# Designing a minibinder against UPF0235 protein A2505_02825

The target was the bacterial UPF0235 protein A2505_02825.

Target sequence: MTYLREQADGASVRLSIHVQPKASRTRLAGLHGEALKLCLTSPPVDGKANAAVIKFFAKLFKIPRAAVILTSGEASRDKRLILAGISAAQAEAVLRPLLNPKLTPHADHEAY

Starting binder: SEEEEDEEMREAIRIILRILRRLLRRGLSPAARRTAREYKRIFLRYMRDRAAGNRDLVRELERLWREFERQ

Structure prediction before any mutation:
């Protein structure tokens, strides 16, 4: 399963997250399997960790924290959340640059 | 601050209501009904946890959900 699934409303997405604890700062760090890897500064399985996950995605997508809904994994490193009001296209536009840093294609820029 | 939390909560309420209305307009398939119930349940639990001391916002949400359910 991919980390991003459009919901039946056509206006929300579900994200699959894997939390990596004890990082120096909170940031997205690529993928863990099919999930987004999110580094946190706190332990991954308490209320502070869940609040940090919600805060991070609310800030990243510029939506209210209440619109970030943790639907599973409250006591797990593997969490799922809904971003209410964010379409799949919006989510891809925000996440793709963070997951696939720009590469300089050797063949393409030397096509002459 | 309490004022920023109230405004953030109102914005979230508006977003959720728009989504629920969209789900109902798309039809009442079993999947759409399950999705609508899940969003309502999750959001109402979240609002109870976050809305302590703001009874007007809680009442407004409950009024809008009752109105929505009558459709």
């Amino acid at each position: 399963m991919t980390y991003l699934r459009e919901q039946a409303d056509g206006a929300s997405v579900r994200l699959s997250i894997h939390v990596q604890p004890k990082a120096s700062r909170t940031r997205l760090a690529g993928l863990h399997g099919e999930a987004l890897k999110l580094c946190l500064t706190s332990p991954p399985v308490d209320g502070k960790a869940n609040a940090a996950v919600i805060k991070f995605f609310a800030k990243l997508f510029k939506i209210p924290r209440a619109a970030v809904i943790l639907t599973s994994g409250e006591a797990s490193r593997d969490k799922r959340l809904i971003l209410a009001g964010i379409s799949a296209a919006q989510a891809e536009a925000v996440l793709r640059p963070l997951l696939n840093p720009k590469l300089t294609p050797h063949a393409d820029h030397e096509a002459y | 601050s309490e004022e920023e939390e109230d405004e953030e909560m109102r914005e979230a309420i508006r977003i959720i209501l728009r989504i629920l209305r969209r789900l109902l307009r798309r039809g009442l398939s079993p999947a759409a009904r399950r999705t609508a119930r899940e969003y309502k349940r999750i959001f109402l639990r979240y609002m109870r946890d976050r809305a302590a001391g703001n009874r007007d916002l809680v009442r407004e949400l409950e009024r809008l959900w009752r109105e929505f359910e009558r459709q």

All structures and outcomes here were computed by a prediction model, not measured, and real binding may differ.

## Round 1: E8W+I19N+L23F

All three changes lay in the binder's first helix. Glu8 had hydrogen-bonded to the backbone of target Arg65, Ile19 had rested against target Asp9 and Ala84, and Leu23 against Asp9.

The combination was predicted to destabilize the complex severely, and the binder could not be placed reliably. Larger rings and a polar replacement for isoleucine may have spoiled the fit, though no single change could be blamed.

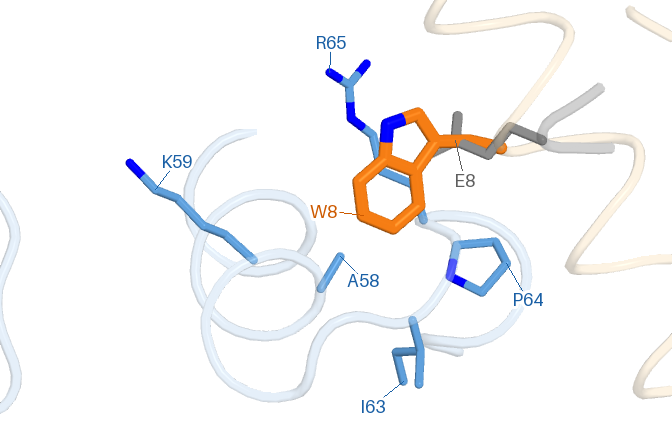
E8W overlaid on the earlier pose near target Pro64 and Arg65, with the old side chain gray, the new one orange and target residues blue. Only one of the repeated predictions is pictured each time, with dashes for its possible hydrogen bonds; the text counts only contacts that most of the models share.

## Round 2: E38A+R45F

In the binder's second helix, Glu38 had grazed target Thr71, and Arg45 had just reached target Glu74.

This pair came out behind in the prediction, with an uncertain binding position. Such light contacts explained little, although losing a positive charge near Glu74 may have mattered.

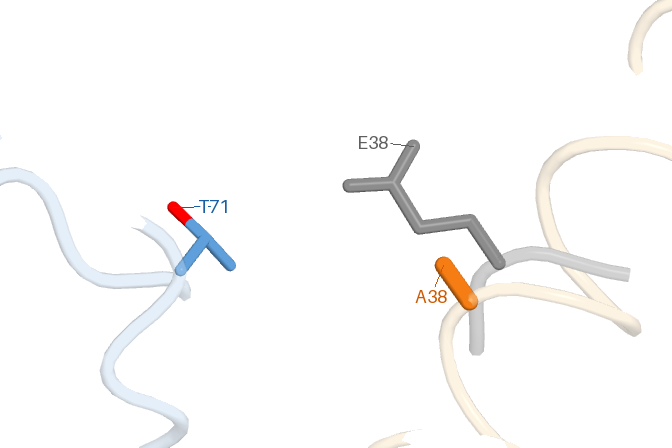
E38A overlaid on the earlier pose beside target Thr71.

## Round 3: A12L

Binder Ala12, in the first helix, had sat against target Pro64 and Ala66.

Leucine was predicted to be harmful, and no dependable pose emerged. A spot that suited a methyl group probably had too little room for a branched side chain.

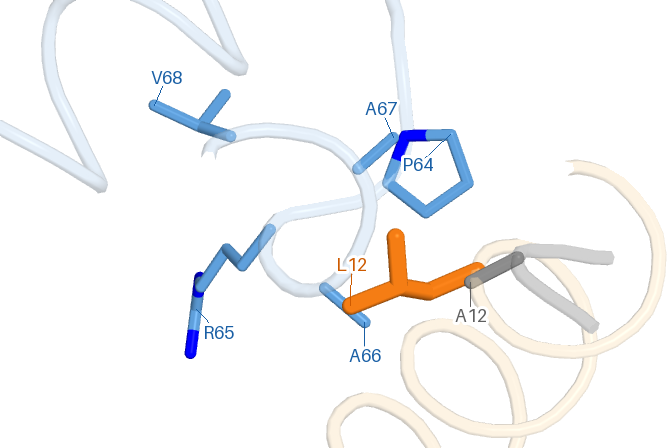
A12L overlaid on the earlier pose near target Pro64 and Ala66.

## Round 4: T35E

Thr35, in the binder's second helix, had only brushed Ala8 in a target loop.

Glutamate was predicted to stabilize the complex greatly, and this design became the current lead. Glu35 lay against target Gln7 and Ala8 and hydrogen-bonded to the Ala8 backbone. Its longer reach probably let it anchor the loop, since a carboxylate readily accepts a bond from an exposed backbone NH.

The wider interface shifted too. Binder Arg22 and Arg26 gained contact with target Asp9. Meanwhile, binder Ala12 lost contact with target Pro64, binder Tyr46 lost its packing against target Ala66, and binder Tyr39 gave up its hydrogen bond to Asp9.

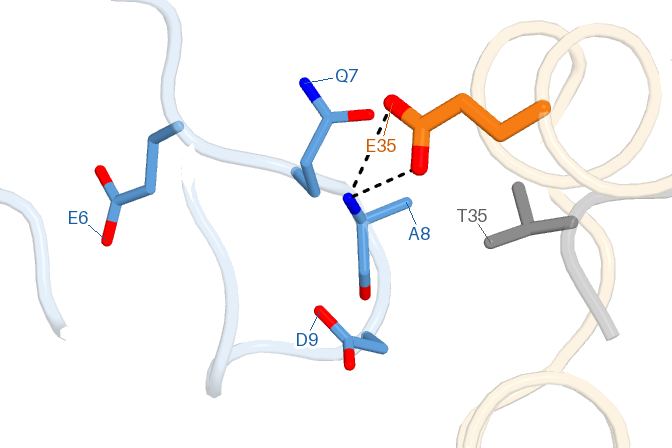
T35E beside target Gln7, Ala8 and Asp9.

## Round 5: Y39H

Binder Tyr39, in the second helix, had leaned on Ile82 in a target strand.

With histidine, the design came out far behind in the prediction and had no reliable placement. The smaller, more polar ring probably covered the hydrophobic isoleucine less well.

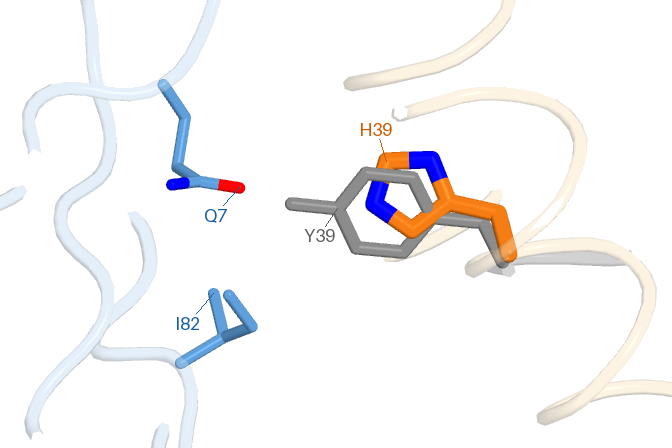
Y39H overlaid on the earlier pose near target Gln7 and Ile82.

## Round 6: E35L+Y46L

Binder Glu35 had held the target loop at Gln7 and Ala8. Tyr46, farther along the same helix, had lightly touched target Ile69 and Leu70.

The two leucines were predicted to be very harmful, leaving the pose unresolved. A leucine side chain cannot hydrogen-bond to Ala8, a plausible cause, though the loss of Tyr46 may have contributed.

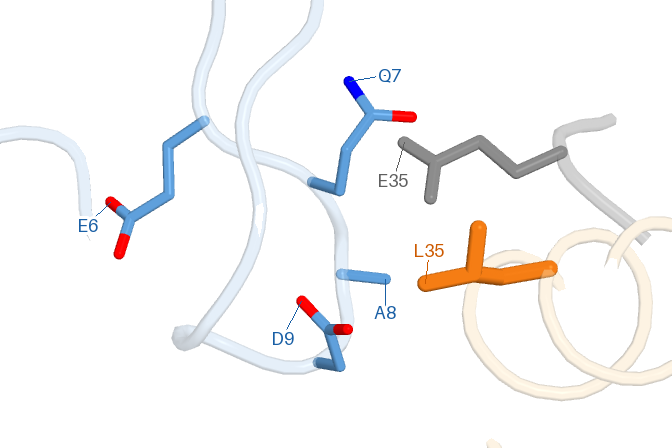
E35L beside target Gln7, Ala8 and Asp9.

## Round 7: E35W+R45H

These changes replaced binder Glu35, at target Gln7 and Ala8, and binder Arg45. In the current lead, that arginine hydrogen-bonded to the backbone of target Leu70 and formed a salt bridge with target Glu74.

The prediction put this variant far behind, without a credible pose. Tryptophan lacks the carboxylate, and histidine is shorter than arginine and mostly neutral, so either polar anchor, or both, may have failed.

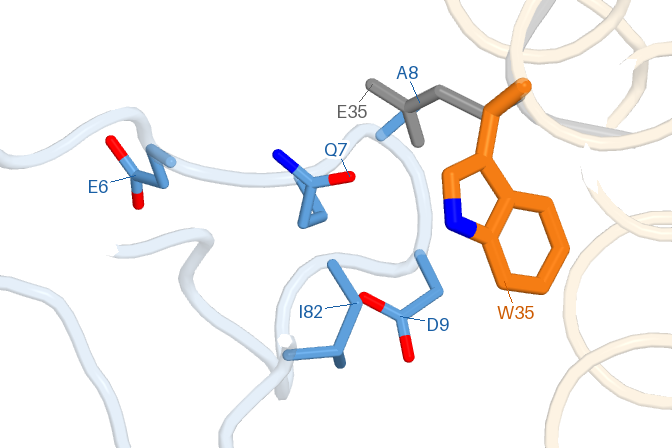
E35W overlaid on the earlier pose near target Gln7, Ala8 and Ile82.

## Round 8: E35F

Here only binder Glu35 changed, the residue bonded to the backbone of target Ala8.

Phenylalanine was predicted to destabilize the complex sharply, and the binding position became uncertain. This isolated the importance of position 35: the loop seemed to need a hydrogen-bond acceptor with enough reach, and hydrophobic bulk was no substitute.

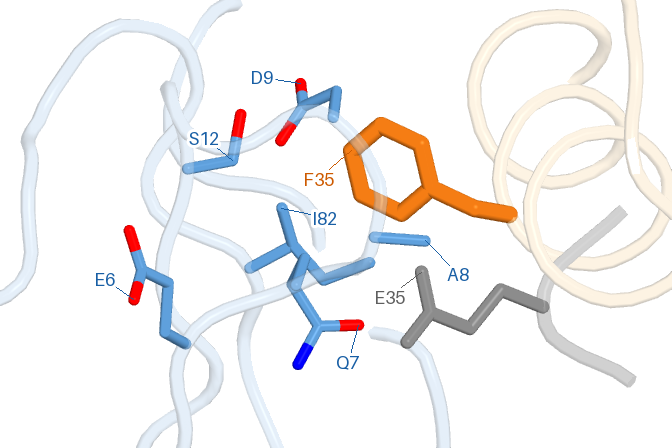
E35F near target Gln7, Ala8 and Ile82.

## Round 9: E11Q+L28V

Glu11, in the binder's first helix, had touched target Ala66. Leu28, in a binder loop, had made no lasting contact with the target.

Together the changes were predicted to be helpful, and both entered the current lead. Gln11 still touched Ala66, and Val28 stayed off the target. A neutral amide might suit the nonpolar alanine better than a charge does, but the contacts did not explain the gain or show which change supplied it.

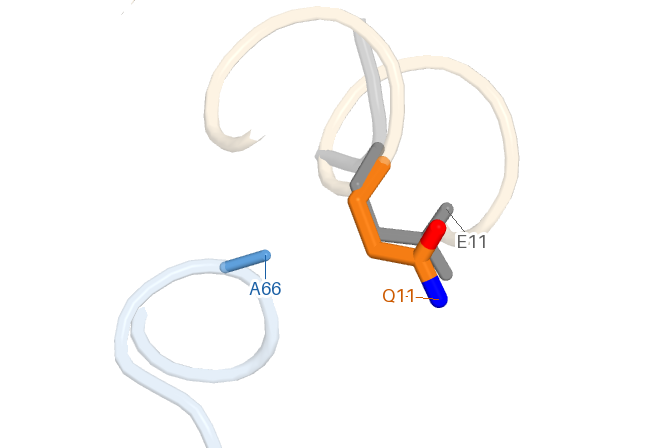
E11Q beside target Ala66.

## Round 10: R26Y+Y39L

Arg26, in the binder's first helix, had hydrogen-bonded to the backbone of target Ala8 and lain against target Asp9. Binder Tyr39 had covered target Ile82.

A large destabilization was predicted, with no trustworthy pose. The pair removed both a positive charge beside the acidic loop and the ring over Ile82, and either loss could have been responsible.

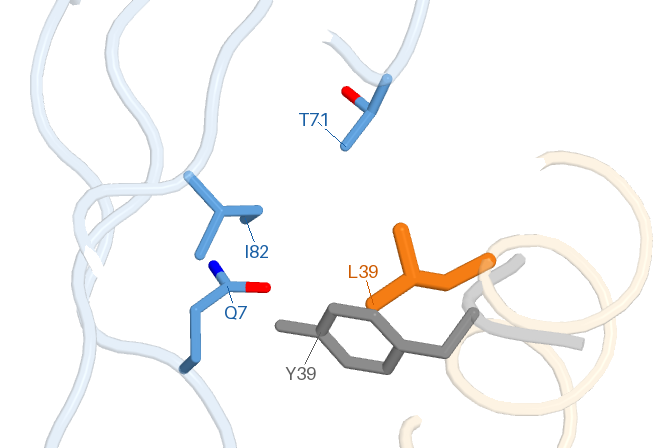
Y39L overlaid on the earlier pose near target Gln7, Thr71 and Ile82.

## Round 11: R22M+L23A+R45K

Binder Arg22 had contacted target Asp9 and Ala11, and binder Leu23 had touched target Ala8 and Asp9. Binder Arg45 had engaged target Glu74 and the Leu70 backbone.

This set came out far behind in the prediction and could not be positioned with confidence. Methionine removed a charge near Asp9, alanine offered less surface, and lysine lacked arginine's broad hydrogen-bonding head. Any of these might have loosened the interface.

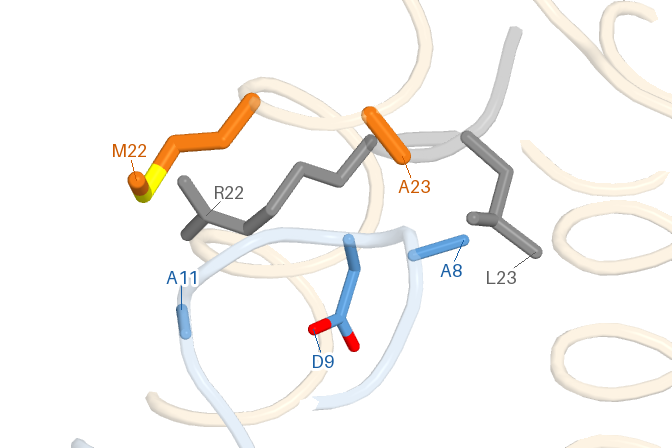
R22M and L23A beside target Ala8, Asp9 and Ala11.

## Round 12: E8L+M9R+I42V

In the current lead, binder Glu8 had formed a salt bridge with target Arg65, while neighboring Met9 had no regular target contact. Ile42, in the binder's second helix, had rested on target Ile69 and Thr71.

The trio was predicted to stabilize the complex, and all three changes were carried forward. Leu8 lay against Arg65, Val42 kept the Ile69 and Thr71 contacts, and Arg9 did not engage the target. The salt bridge therefore appeared dispensable, perhaps because arginine's long carbon chain also offers a surface for leucine. The credit could not be divided among the changes.

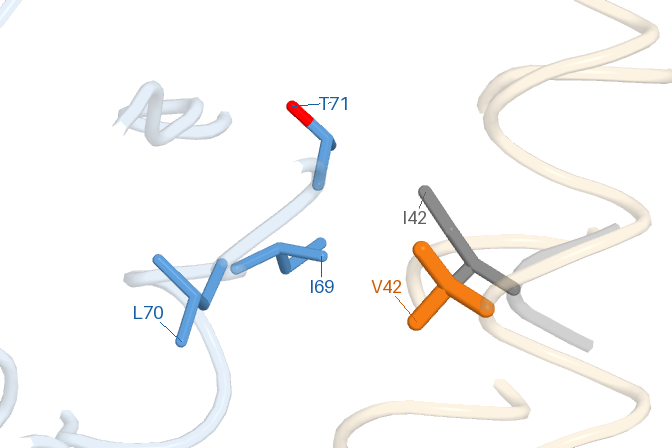
I42V beside target Ile69, Leu70 and Thr71.

## Round 13: D6A

Asp6, early in the binder's first helix, had no persistent contact with the target.

Alanine was predicted to be harmful. It made no contact either, so the interface offered no explanation. An effect on the binder's own structure or charge was possible.

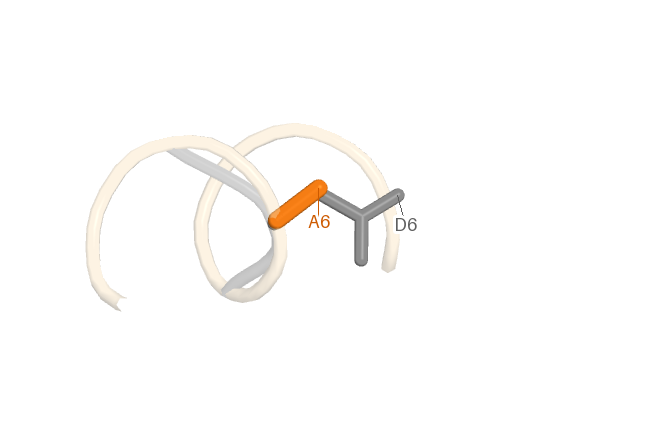
D6A, with no target residue close enough to be drawn.

## Round 14: D6A+A12Q+D49E

Binder Ala12 had touched target Ala66. Binder Asp6 and Asp49, the latter in a loop, had both been clear of the target.

The variant came out behind in the prediction. Gln12 kept the Ala66 contact, reached target Ile69 and hydrogen-bonded to the backbone of target Val68, while binder Ile15 also gained Ile69. Binder Ala6 and Glu49 stayed clear. Since D6A was unfavorable alone, it may have accounted for the loss.

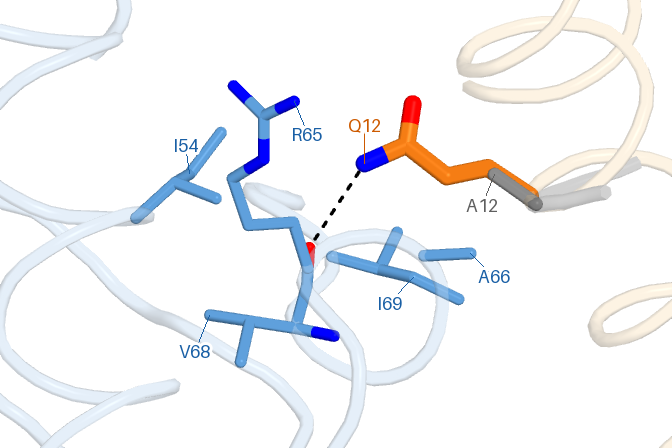
A12Q near target Ala66, Val68 and Ile69.

## Round 15: A12Q+L23M+D49E

The binder residues replaced were Ala12 at target Ala66, Leu23 at target Ala8 and Asp9, and the noncontacting Asp49.

These changes were predicted to destabilize the complex. Gln12 and binder Ile15 made the same new contacts as in round 14, and Met23 kept leucine's partners. With Asp6 intact, D6A could not explain this decline, which cast suspicion on the shared A12Q and D49E.

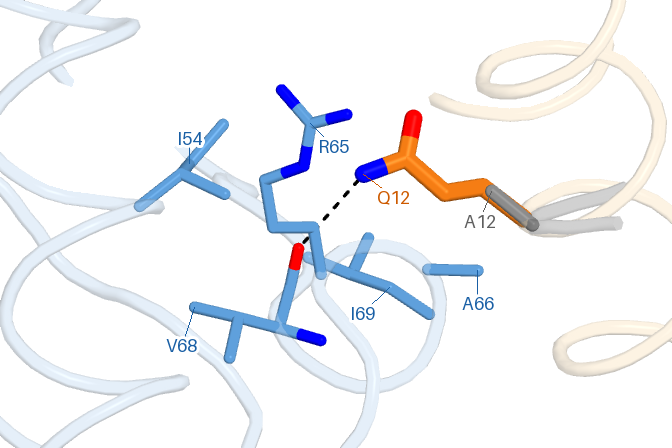
A12Q among target Arg65, Ala66, Val68 and Ile69.

## Round 16: A12Q+L23M+Q71R

Binder Ala12 had met target Ala66, and binder Leu23 had met target Ala8 and Asp9. Gln71, the binder's last residue, had no stable contact.

The prediction placed this design behind the current lead. Gln12 again reached target Val68 and Ile69, binder Ile15 gained Ile69, and binder Tyr39 hydrogen-bonded to target Gln7. Met23 kept the loop contacts, and Arg71 remained free. The added contacts did not explain the decline, and this time D49E was absent.

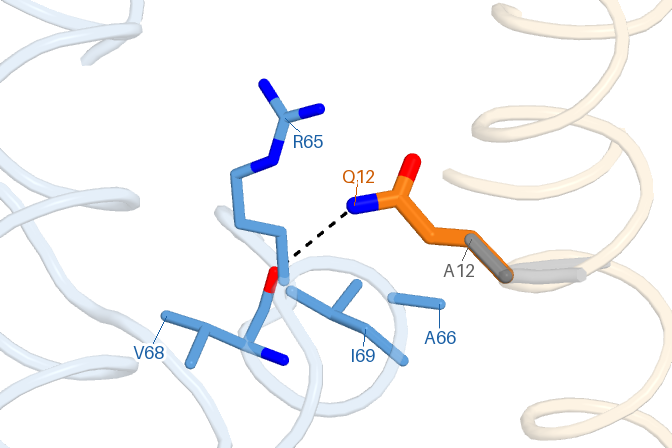
A12Q beside target Ala66, Val68 and Ile69.

## Round 17: A12Q+Q71R

This pair changed binder Ala12, which had touched target Ala66, and the binder's noncontacting terminal Gln71.

It was predicted to be harmful. Gln12 and binder Ile15 repeated their extra contacts, and binder Glu38 hydrogen-bonded to target Thr71. A12Q was never tested alone, but every design carrying it fell behind. Together with A12L, this suggested that position 12 preferred a small side chain, even when a longer one could make a hydrogen bond.

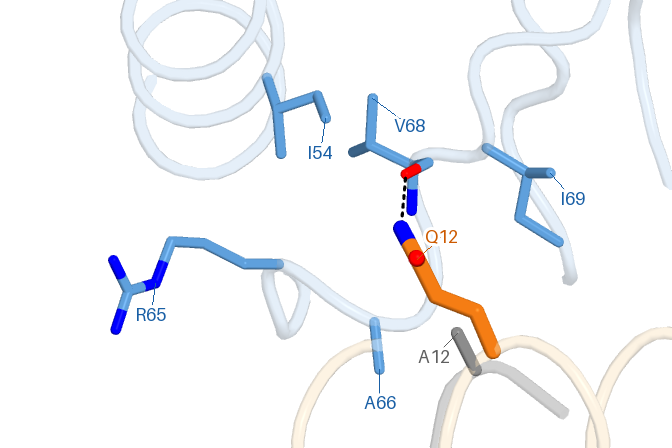
A12Q with target Ile54, Ala66, Val68 and Ile69.

## Round 18: E35G+E38H+Y39R

In the binder's second helix, Glu35 had held target Gln7 and Ala8, Glu38 had skimmed target Thr71, and Tyr39 had covered target Ile82.

The design came out far behind in the prediction, with no settled pose. Glycine removed the loop anchor and tends to weaken helices, while arginine brought a charge to a hydrophobic contact. Both were plausible causes, and histidine's role was unknown.

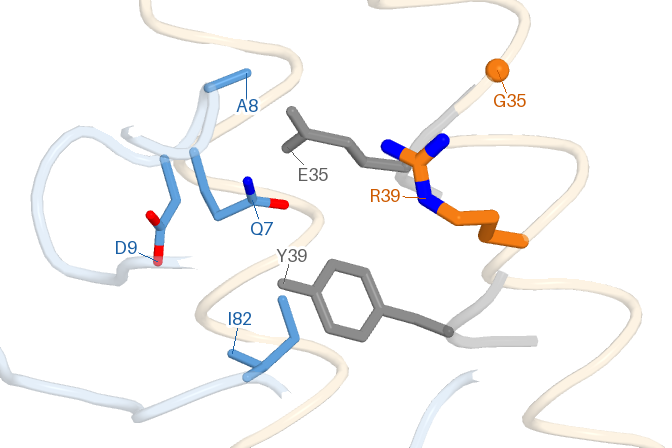
Y39R and E35G overlaid on the earlier pose near target Gln7, Ala8, Asp9 and Ile82.

## Round 19: A52I

Ala52, in a binder loop, had made no sustained contact with the target.

Isoleucine was predicted to destabilize the complex. It also stayed off the target, so the contacts gave no reason, though its branched side chain may have suited the loop poorly.

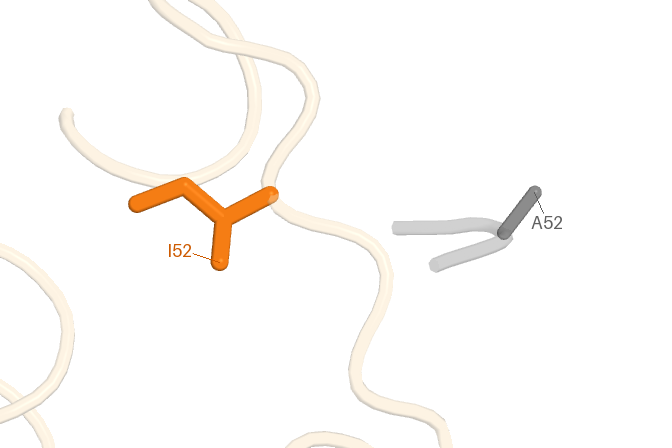
A52I with the old binder overlaid on the new pose and no target residue close enough to be drawn.

## The best design

The best design came from round 12 and carried E8L+M9R+E11Q+L28V+T35E+I42V. It came out far ahead of the starting binder in the prediction, with a confidently modelled interface.

Final binder: SEEEEDELRRQAIRIILRILRRLLRRGVSPAARREAREYKRVFLRYMRDRAAGNRDLVRELERLWREFERQ

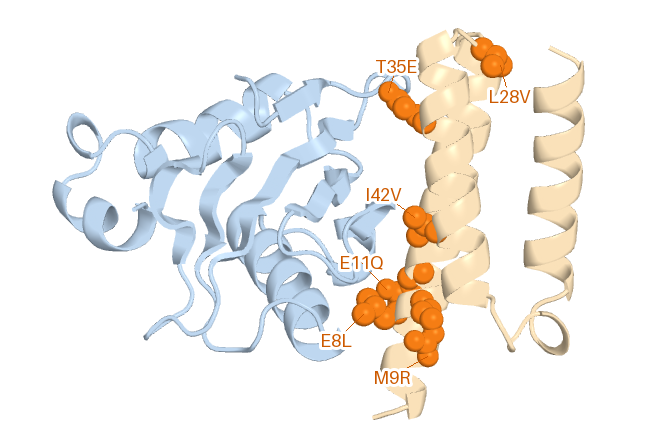
The whole final complex, with the target pale blue, the binder pale orange and side chains that differ from the start as orange spheres.

## What this target wants from a binder

The predictions favored a polar grip on the target loop from Gln7 to Ala11. Glutamate at binder position 35, bonded to the Ala8 backbone, had the clearest support. In the final model, binder Arg26 also bonded to that backbone, binder Arg22 formed a salt bridge with target Asp9, and binder Ile19 and Leu23 added packing.

Along the target's strands, the predictions favored tyrosine at binder position 39 over Ile82, a branched hydrophobic residue at 42 against Ile69 and Thr71, and arginine at 45 for Glu74 and the Leu70 backbone. Around target Arg65 to Ile69, they favored a small alanine at binder position 12, flanked by hydrophobic Leu8, Ile15 and Ile16. Of these interface positions, only 12, 35 and 39 were tested singly.

The predictions argued against hydrophobic replacements for binder Glu35, histidine at 39, larger side chains at 12, and combinations that removed the interface arginines. Even changes away from the target, at binder Asp6 and Ala52, carried a predicted cost.